# Fitting a helical minibinder to HPr

A phenylalanine sits on one helix of the bacterial phosphocarrier protein HPr, with a proline beside it and a leucine a turn away. A neighbouring helix adds another leucine, alanines and charged side chains. Together they formed the site for a 72-residue helical minibinder. Every structure and outcome here was computed, and none was measured in an assay.

Target sequence: MPQQRVVRSIIVADPQGLHLRQAAECARVAAQFQCQISLKYGDRQAEDCRSPFDILQLGAGYGAEIIIEAVGPDAEQAVREIADILTSSYPA

Starting binder: SELEEDLELLKFLARELRKFARRLRRAIAAIDDDEESREAIARELRFFLKLRRDYRDWRREVMAELRRRRSQ

Predicted starting complex, target first:
């Protein structure tokens, strides 16, 4: 019932860093939620996690710490799903 | 299916590339005439072109896999 604010830290697990397929999946999944989702890496931020190119412009490589913040009625589920995508890795 | 998901993601990316291009055109139109601003725009353009190439490569890969499955 109340709006939630959820913050979670993840570590990029793909040896190639964040890449196009992963960012596209992230942005498309984010569009299915009723919350505002942002990603932060150092002093950079993707304020609208619905833009895969803003996500890629974070420049997050392997081992980078990304902070996921979601605000809205479904924020907890949104953070979990975004975290799962961002911590996945693809075969070399 | 995995290919259906890839096709939907590719459609989504095509729309996002158009959005990025519009943002870039607006930034170019609003640019201050100094070296730092020009370099920032140049970096954005190179980033866009790389992503568009990566998108085209991925689309080609998906289309090739569709052809292989239809040949079975």
């Amino acid at each position: 019932m109340p709006q939630q604010r959820v913050v979670r830290s993840i570590i990029v697990a793909d040896p190639q860093g964040l890449h196009l397929r992963q960012a596209a999946e992230c942005a498309r999944v984010a569009a299915q939620f009723q919350c505002q989702i942002s990603l932060k890496y150092g002093d950079r931020q993707a304020e609208d996690c619905r833009s895969p190119f803003d996500i890629l412009q974070l420049g997050a490589g392997y081992g980078a710490e990304i902070i996921i913040e979601a605000v809205g009625p479904d924020a907890e589920q949104a953070v979990r799903e975004i975290a799962d995508i961002l911590t996945s890795s693809y075969p070399a | 299916s995995e290919l259906e998901e890839d096709l939907e993601l590719l459609k989504f990316l095509a729309r996002e590339l158009r959005k990025f291009a519009r943002r870039l055109r607006r930034a170019i139109a609003a640019i201050d005439d100094d070296e730092e601003s020009r370099e920032a725009i140049a970096r954005e353009l190179r980033f866009f072109l790389k992503l568009r190439r990566d998108y085209r490569d991925w689309r080609r890969e998906v289309m090739a896999e569709l052809r292989r499955r239809r040949s079975q």

At the start, the binder's first helix laid Leu9, Phe12 and Leu13 around the target's Ala24, while Glu16, Leu17 and Phe20 met the target's Phe53. From the binder's second helix, Phe47 and Leu51 touched the target's Phe53 and Leu56, Glu44 hydrogen-bonded to its Gln57, and Trp58 rested against its Arg21. Each candidate was made from the current lead, initially this design, and compared with it. Edits always refer to the binder.

1. Leu9 to Ile lowered the predicted affinity. On the first helix, leucine had spanned the target's Ala24, Glu25 and Arg28, whereas isoleucine reached only Arg28. Isoleucine branches closer to the backbone, which probably left it the wrong shape to cover this patch.

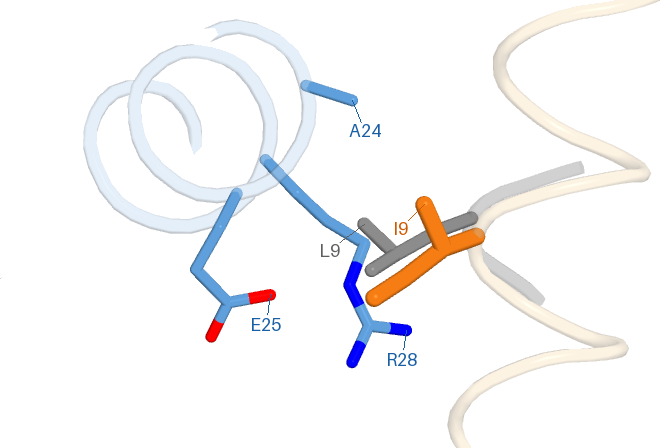
Leu9 to Ile near the target's Ala24, Glu25 and Arg28, with the old side chain gray, the new one orange and target residues blue. Each close-up shows one of several predicted models, with close polar atoms joined by dashes; only those that persist from model to model count as bonds in the text.

2. Phe12 to Trp, Leu13 to Gly, Glu44 to Gln and Phe47 to Met together sent the predicted affinity sharply down. The binder could no longer be placed with confidence. Phe12 and Leu13 had covered the target's Ala24 and Pro52, while Glu44 and Phe47 had met its Gln57. Glycine removes a side chain and tends to weaken helices, and tryptophan needs extra room, but no edit could be singled out.

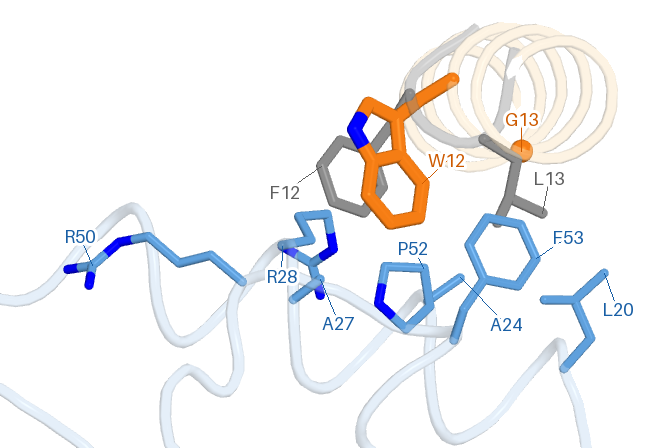
Phe12 to Trp and Leu13 to Gly, with target residues including Leu20, Ala24, Arg28 and Pro52.

3. Leu9 to Tyr left the predicted affinity about the same. Tyrosine kept the target's Ala24 and Arg28 but not Glu25, and the binder shifted. Its Phe12 left the target's Ala27 and Pro52, and its Leu13 also left Pro52. In exchange, binder Asp6 formed a salt bridge with target Arg28, binder Asp54 hydrogen-bonded to the backbone of target Leu20, and binder Trp58 reached target Ala24. Gains and losses apparently cancelled, and Leu9 stayed.

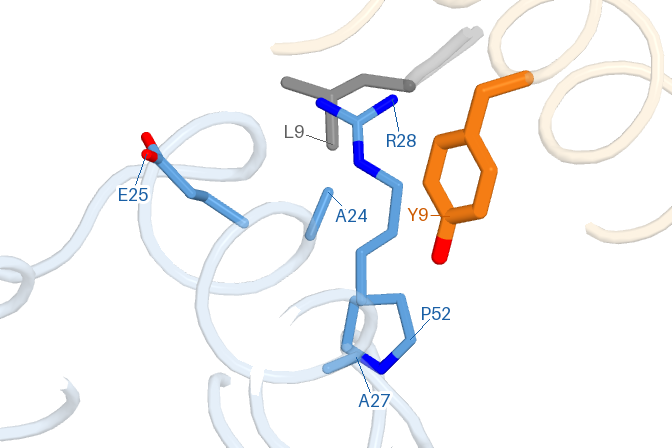
Leu9 to Tyr beside the target's Ala24, Glu25, Ala27, Arg28 and Pro52.

4. With Ala21 to Gly, the prediction hardly moved. Neither residue had a lasting contact with the target from this spot on the first helix. Elsewhere, the binder's Leu51 lost the target's Leu56 at no evident cost. The edit was not kept.

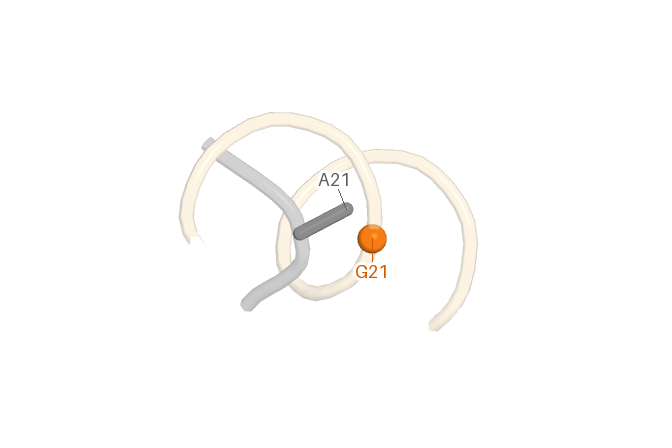
Ala21 to Gly, with no target residue close enough to be drawn.

5. A candidate combining Leu9 to Phe, Phe12 to Met, Phe47 to Ala and Leu51 to Ile was predicted to bind worse. Phe9 missed the target's Glu25, and Met12 held only Pro52, giving up Ala24, Ala27 and Arg28. Ala47 lost the target's Phe53, Leu56 and Gln57, although Ile51 added its Leu20. Removing the broad rings at 12 and 47 plausibly thinned the interface, but their shares of the loss could not be separated from the other edits.

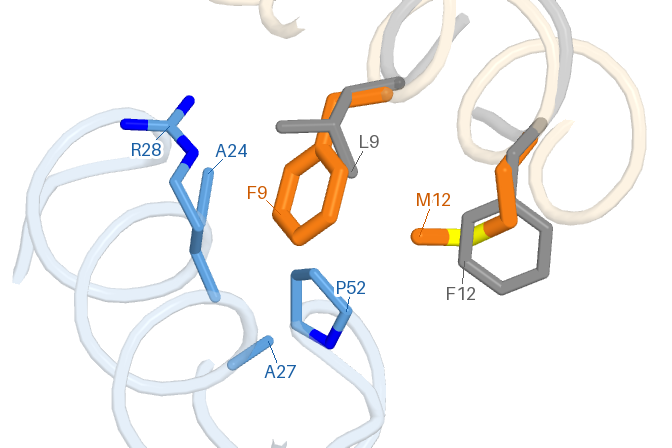
Leu9 to Phe and Phe12 to Met near the target's Ala24, Ala27, Arg28 and Pro52, with the old binder laid onto the new pose.

6. Leu17 to Arg came out level in the prediction. Arginine touched the target's Phe53 as leucine had, perhaps because its long stem can lie along a ring while the charged tip stays in water. The binder's Trp58 gained the target's Leu20, and its Leu51 lost the target's Leu56. The current lead stood.

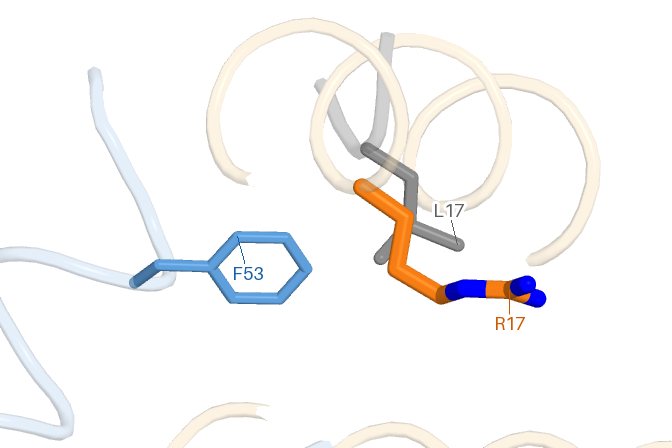
Leu17 to Arg next to the target's Phe53.

7. Arg23 to Met made little difference to the predicted affinity. Neither side chain engaged the target steadily from this first-helix position, so removing the charge presumably had little to disturb. Arg23 remained.

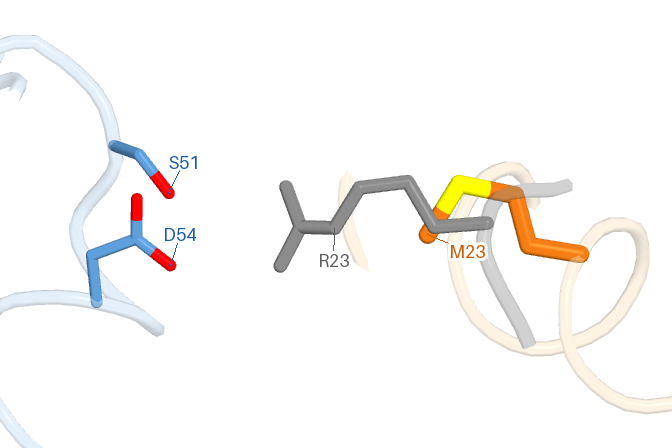
Arg23 to Met, with the target's Ser51 and Asp54.

8. After Glu16 to Phe, the predicted affinity decreased. Glutamate had lain against the target's Pro52 and Phe53. The ring kept Pro52 but left Phe53 for Arg50 and Ser51. It may have been too bulky for the original spot, ending up by polar residues that offer a hydrophobic group less.

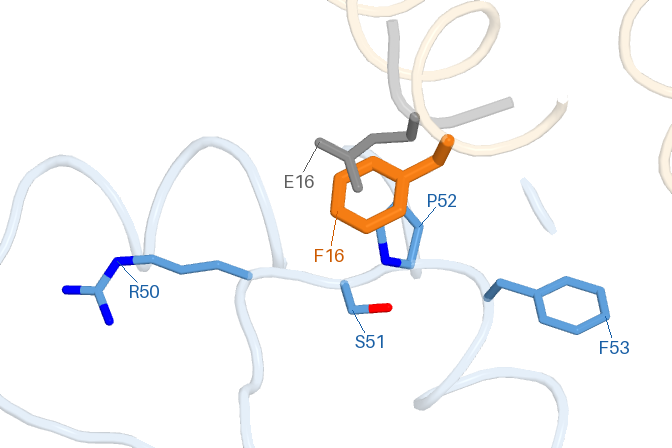
Glu16 to Phe beside the target's Arg50, Ser51, Pro52 and Phe53.

9. Phe12 to Trp, Leu13 to Met, Arg23 to His and Trp58 to Tyr came out far behind in the prediction. No reliable arrangement of the complex emerged. The edits altered the binder's cover over the target's Ala24 and Pro52, along with its contact at the target's Arg21. Trp12 had also featured in candidate 2, making crowding there a reasonable suspicion, though it was never tested alone.

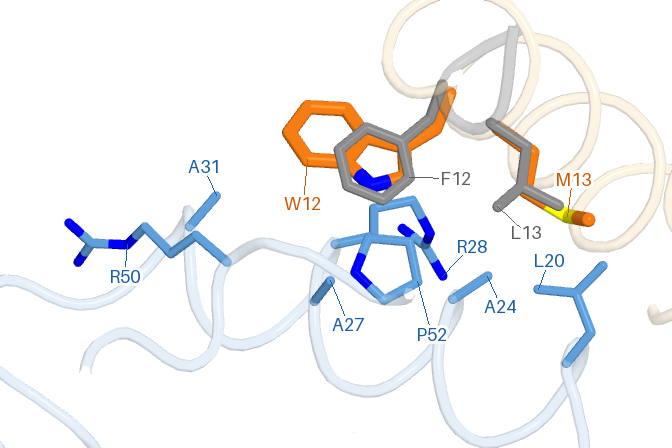
Phe12 to Trp and Leu13 to Met, with target residues including Leu20, Ala24, Ala27, Arg28 and Pro52.

10. Leu17 to Tyr was predicted to bind about as well as the current lead. Tyrosine met the target's Phe53, just as leucine and arginine had. The position seemed tolerant of quite different side chains, and this edit was also set aside.

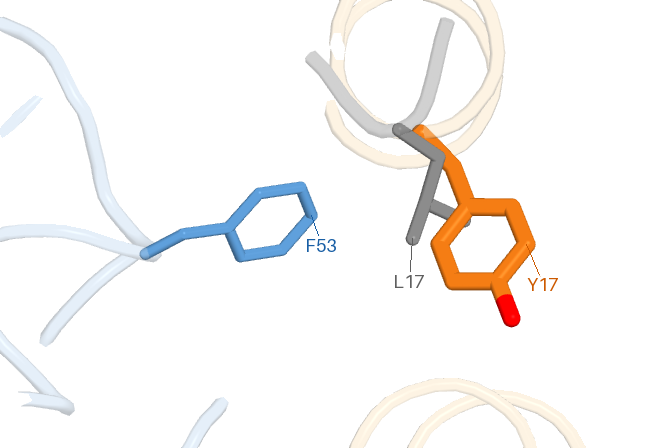
Leu17 to Tyr next to the target's Phe53.

11. Glu8 to Asp, Leu13 to Val, Asp54 to Phe and Glu61 to Ile left the predicted affinity essentially unchanged. The shorter Val13 kept the target's Leu20 but lost Ala24 and Pro52. The binder's Asp8 only grazed target Arg28, its Phe54 skimmed target Leu20 as aspartate had, and Ile61 stayed clear. Binder Trp58 gained target Leu20, while the links from Glu44 to target Gln57 and from Leu51 to target Leu56 disappeared. The contacts did not explain why these losses cost so little. Nothing was carried forward.

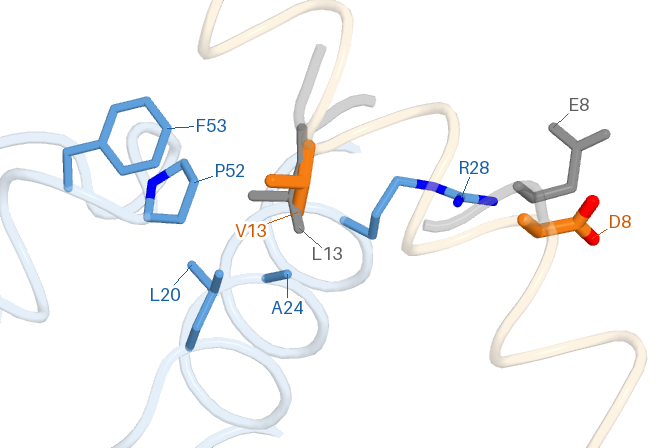
Leu13 to Val and Glu8 to Asp near the target's Leu20, Ala24, Arg28, Pro52 and Phe53.

12. For Leu9 to Tyr, Leu13 to Glu, Phe20 to Ser and Trp58 to Tyr, the predicted affinity was much lower. The binder's position became too uncertain to read new contacts. Tyr9 had been tolerated alone, which pointed to the other edits or to the combination. One plausible cost was a charged Glu13 facing the target's nonpolar Leu20, Ala24 and Pro52.

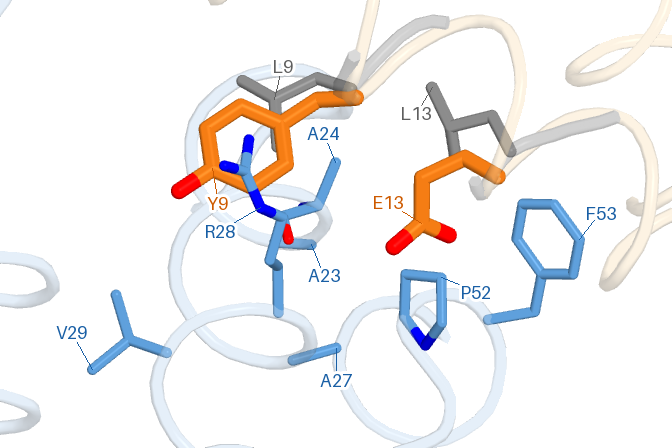
Leu9 to Tyr and Leu13 to Glu, laid onto the earlier design's pose, with target residues including Ala24, Arg28, Pro52 and Phe53.

13. Phe20 to Lys increased the predicted affinity. Both side chains reached from the first helix to the target's Phe53, so the contacts alone did not account for the gain. Lysine may suit a partly exposed spot, since its hydrocarbon stem can rest on a ring while its charge stays solvated. This candidate became the current lead.

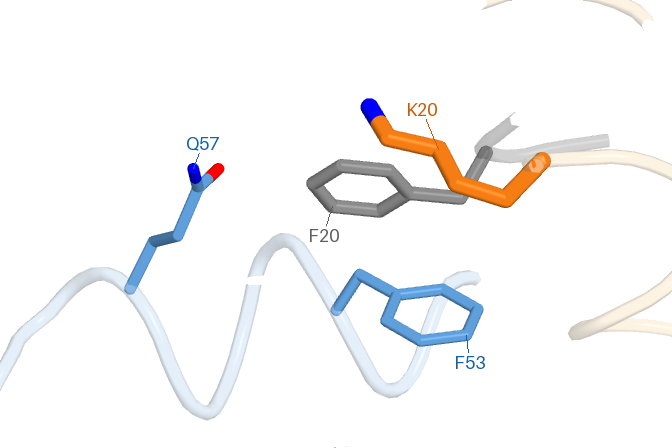
Phe20 to Lys near the target's Phe53 and Gln57.

14. Leu9 to Phe brought a large drop in predicted affinity. The ring kept the target's Ala24 but traded Glu25 and Arg28 for Pro52. The binder's Phe12 lost the target's Ala24 and Ala27, and the current lead's salt bridge from Asp6 to target Arg21 gave way to one from Glu61. Size alone was an unlikely cause, since tyrosine had been tolerated in the starting design. More likely, this ring settled where it displaced Phe12, without the compensation seen with tyrosine.

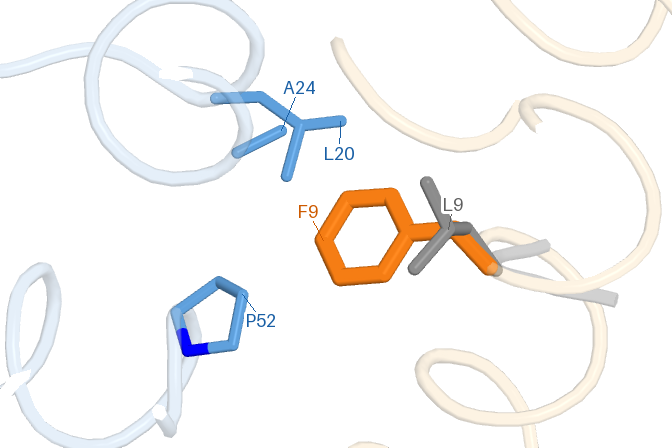
Leu9 to Phe near the target's Leu20, Ala24 and Pro52, with the old binder laid onto the new pose.

15. Leu17 to Phe came out ahead in the prediction. The partner was still the target's Phe53, now met by another ring. The binder's Phe47 let go of Phe53, and its Glu5 came near the target's like-charged Glu25. Ring-to-ring contact may have helped, but tyrosine had given no gain, so its hydroxyl or the arrival of Lys20 a turn away may have mattered too. Phe17 joined Lys20 in the current lead.

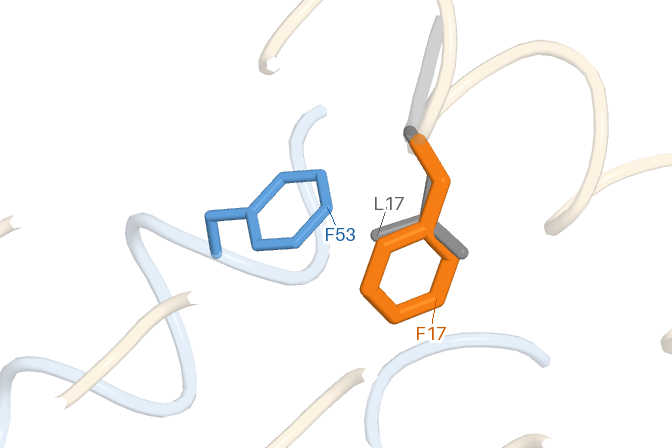
Leu17 to Phe next to the target's Phe53.

16. The predicted affinity fell with Glu8 to Leu, Leu13 to Val, Glu16 to Arg and Leu51 to Glu. Leu8, like the glutamate before it, only brushed the target's Arg28. Val13 lost the target's Pro52, Arg16 lost its Phe53, and Glu51 brought a charge against its hydrophobic Phe53 and Leu56. Binder Phe12 also left target Ala24, though Phe47 regained target Phe53 and Trp58 added target Leu20 and Ala24. Shielding the charge of Glu51 from water was one possible cost among several.

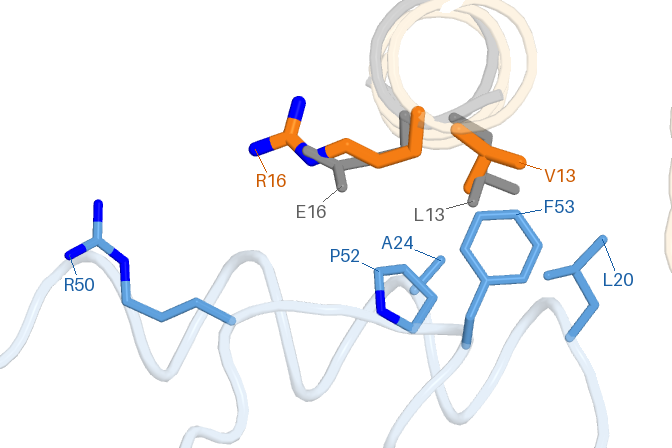
Leu13 to Val and Glu16 to Arg near the target's Leu20, Ala24, Arg50, Pro52 and Phe53.

17. With Phe47 to Ile, the binder was predicted to bind worse. From the second helix, phenylalanine had reached the target's Leu56 and Gln57, but isoleucine held only Gln57. The binder's Glu16 also lost the target's Phe53. Being hydrophobic was apparently not enough here without the ring's reach.

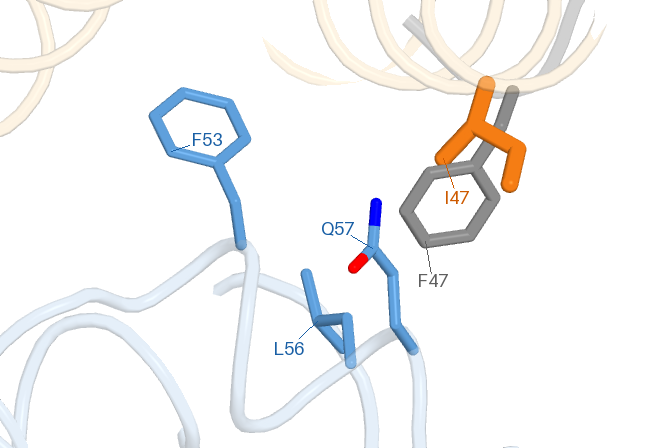
Phe47 to Ile beside the target's Phe53, Leu56 and Gln57.

18. Glu5 to Pro, Asp6 to Gly, Leu9 to Gln and Glu16 to Gln decreased the predicted affinity greatly. Pro5 ended the unfavourable approach to the target's Glu25, but Gly6 gave up the salt bridge to its Arg21. Gln9 replaced leucine's nonpolar cover with a hydrogen bond to target Glu25, and Phe12 lost target Ala24. Gln16 kept the target's Pro52 and Phe53. Adjacent proline and glycine may also have loosened the first helix, although no cause was isolated.

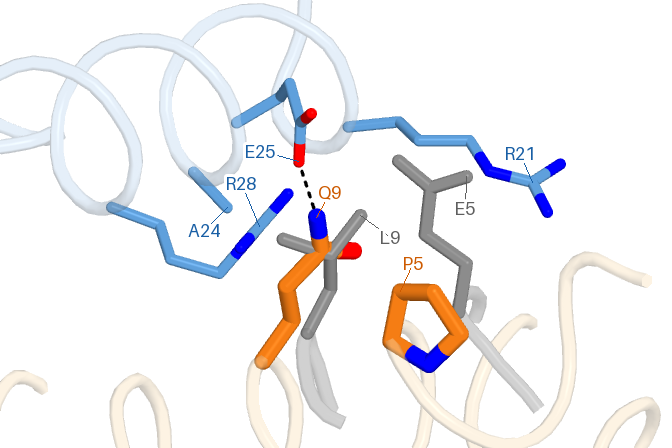
Leu9 to Gln and Glu5 to Pro near the target's Arg21, Ala24, Glu25 and Arg28.

19. Glu2 to Arg, Leu13 to Met, Glu16 to Gln and Leu51 to Ile gave a higher predicted affinity. Arg2 newly lay against the target's Arg21, despite their like charges. Met13 kept the target's Leu20, Ala24 and Pro52, Gln16 kept Pro52 but not Phe53, and Ile51 kept Phe53 and Leu56. Elsewhere, the binder's Phe12, Phe48 and Trp58 gained the target's Arg28, Phe53 and Leu20, respectively, and its Glu5 no longer crowded target Glu25. The fit may have improved as a whole, and no single edit could take the credit. The whole set was carried forward.

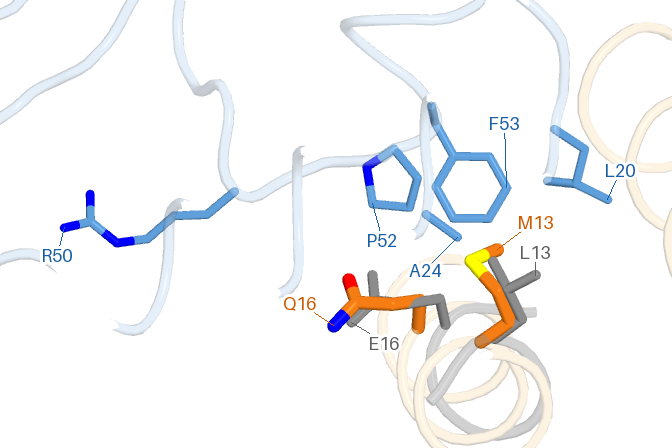
Leu13 to Met and Glu16 to Gln near the target's Leu20, Ala24, Arg50, Pro52 and Phe53.

Candidate 19 was the best design overall, with a confidently modelled interface and a predicted affinity far above that of the start. It carried Arg2, Met13, Gln16, Phe17, Lys20 and Ile51.

Final binder: SRLEEDLELLKFMARQFRKKARRLRRAIAAIDDDEESREAIARELRFFLKIRRDYRDWRREVMAELRRRRSQ

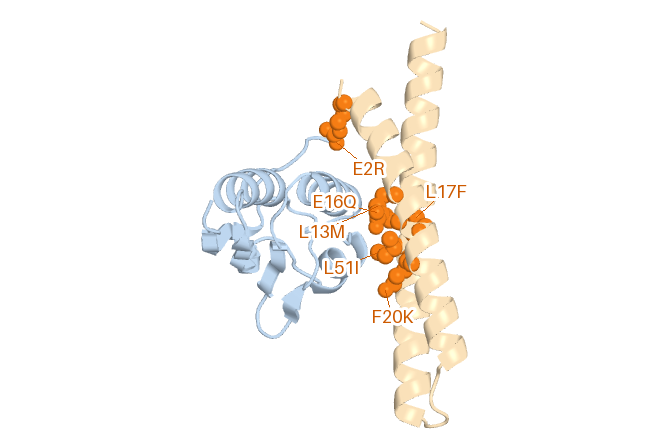
The whole final complex, with the target pale blue, the binder pale orange and the side chains that differ from the start as orange spheres.

## What this target wants

Around the target's Ala24, the predictions favor nonpolar side chains of the right shape. Leucine at binder position 9 was never bettered, and Phe12 covered the target's Ala24, Ala27 and Arg28. Leucine or methionine at 13 bridged the target's Leu20, Ala24 and Pro52, while binder Trp58 lay over its Leu20, Arg21 and Ala24. At the rim of the final model, binder Asp6 and Glu8 formed salt bridges with target Arg21 and Arg28.

Around the target's Phe53 and Leu56, the predictions favor phenylalanine at binder positions 17 and 47 and lysine at 20, supported by Phe48 and by leucine or isoleucine at 51. Binder position 16, beside the target's Pro52, accommodated glutamate or glutamine.

The clearest things to avoid are those that lowered predicted affinity alone: isoleucine or phenylalanine at binder position 9, phenylalanine at 16 and isoleucine at 47. Tryptophan at 12, tyrosine at 58, glycine at 13, a charge at 13 or 51, and proline and glycine early in the first helix are less certain risks, since they appeared only alongside other edits.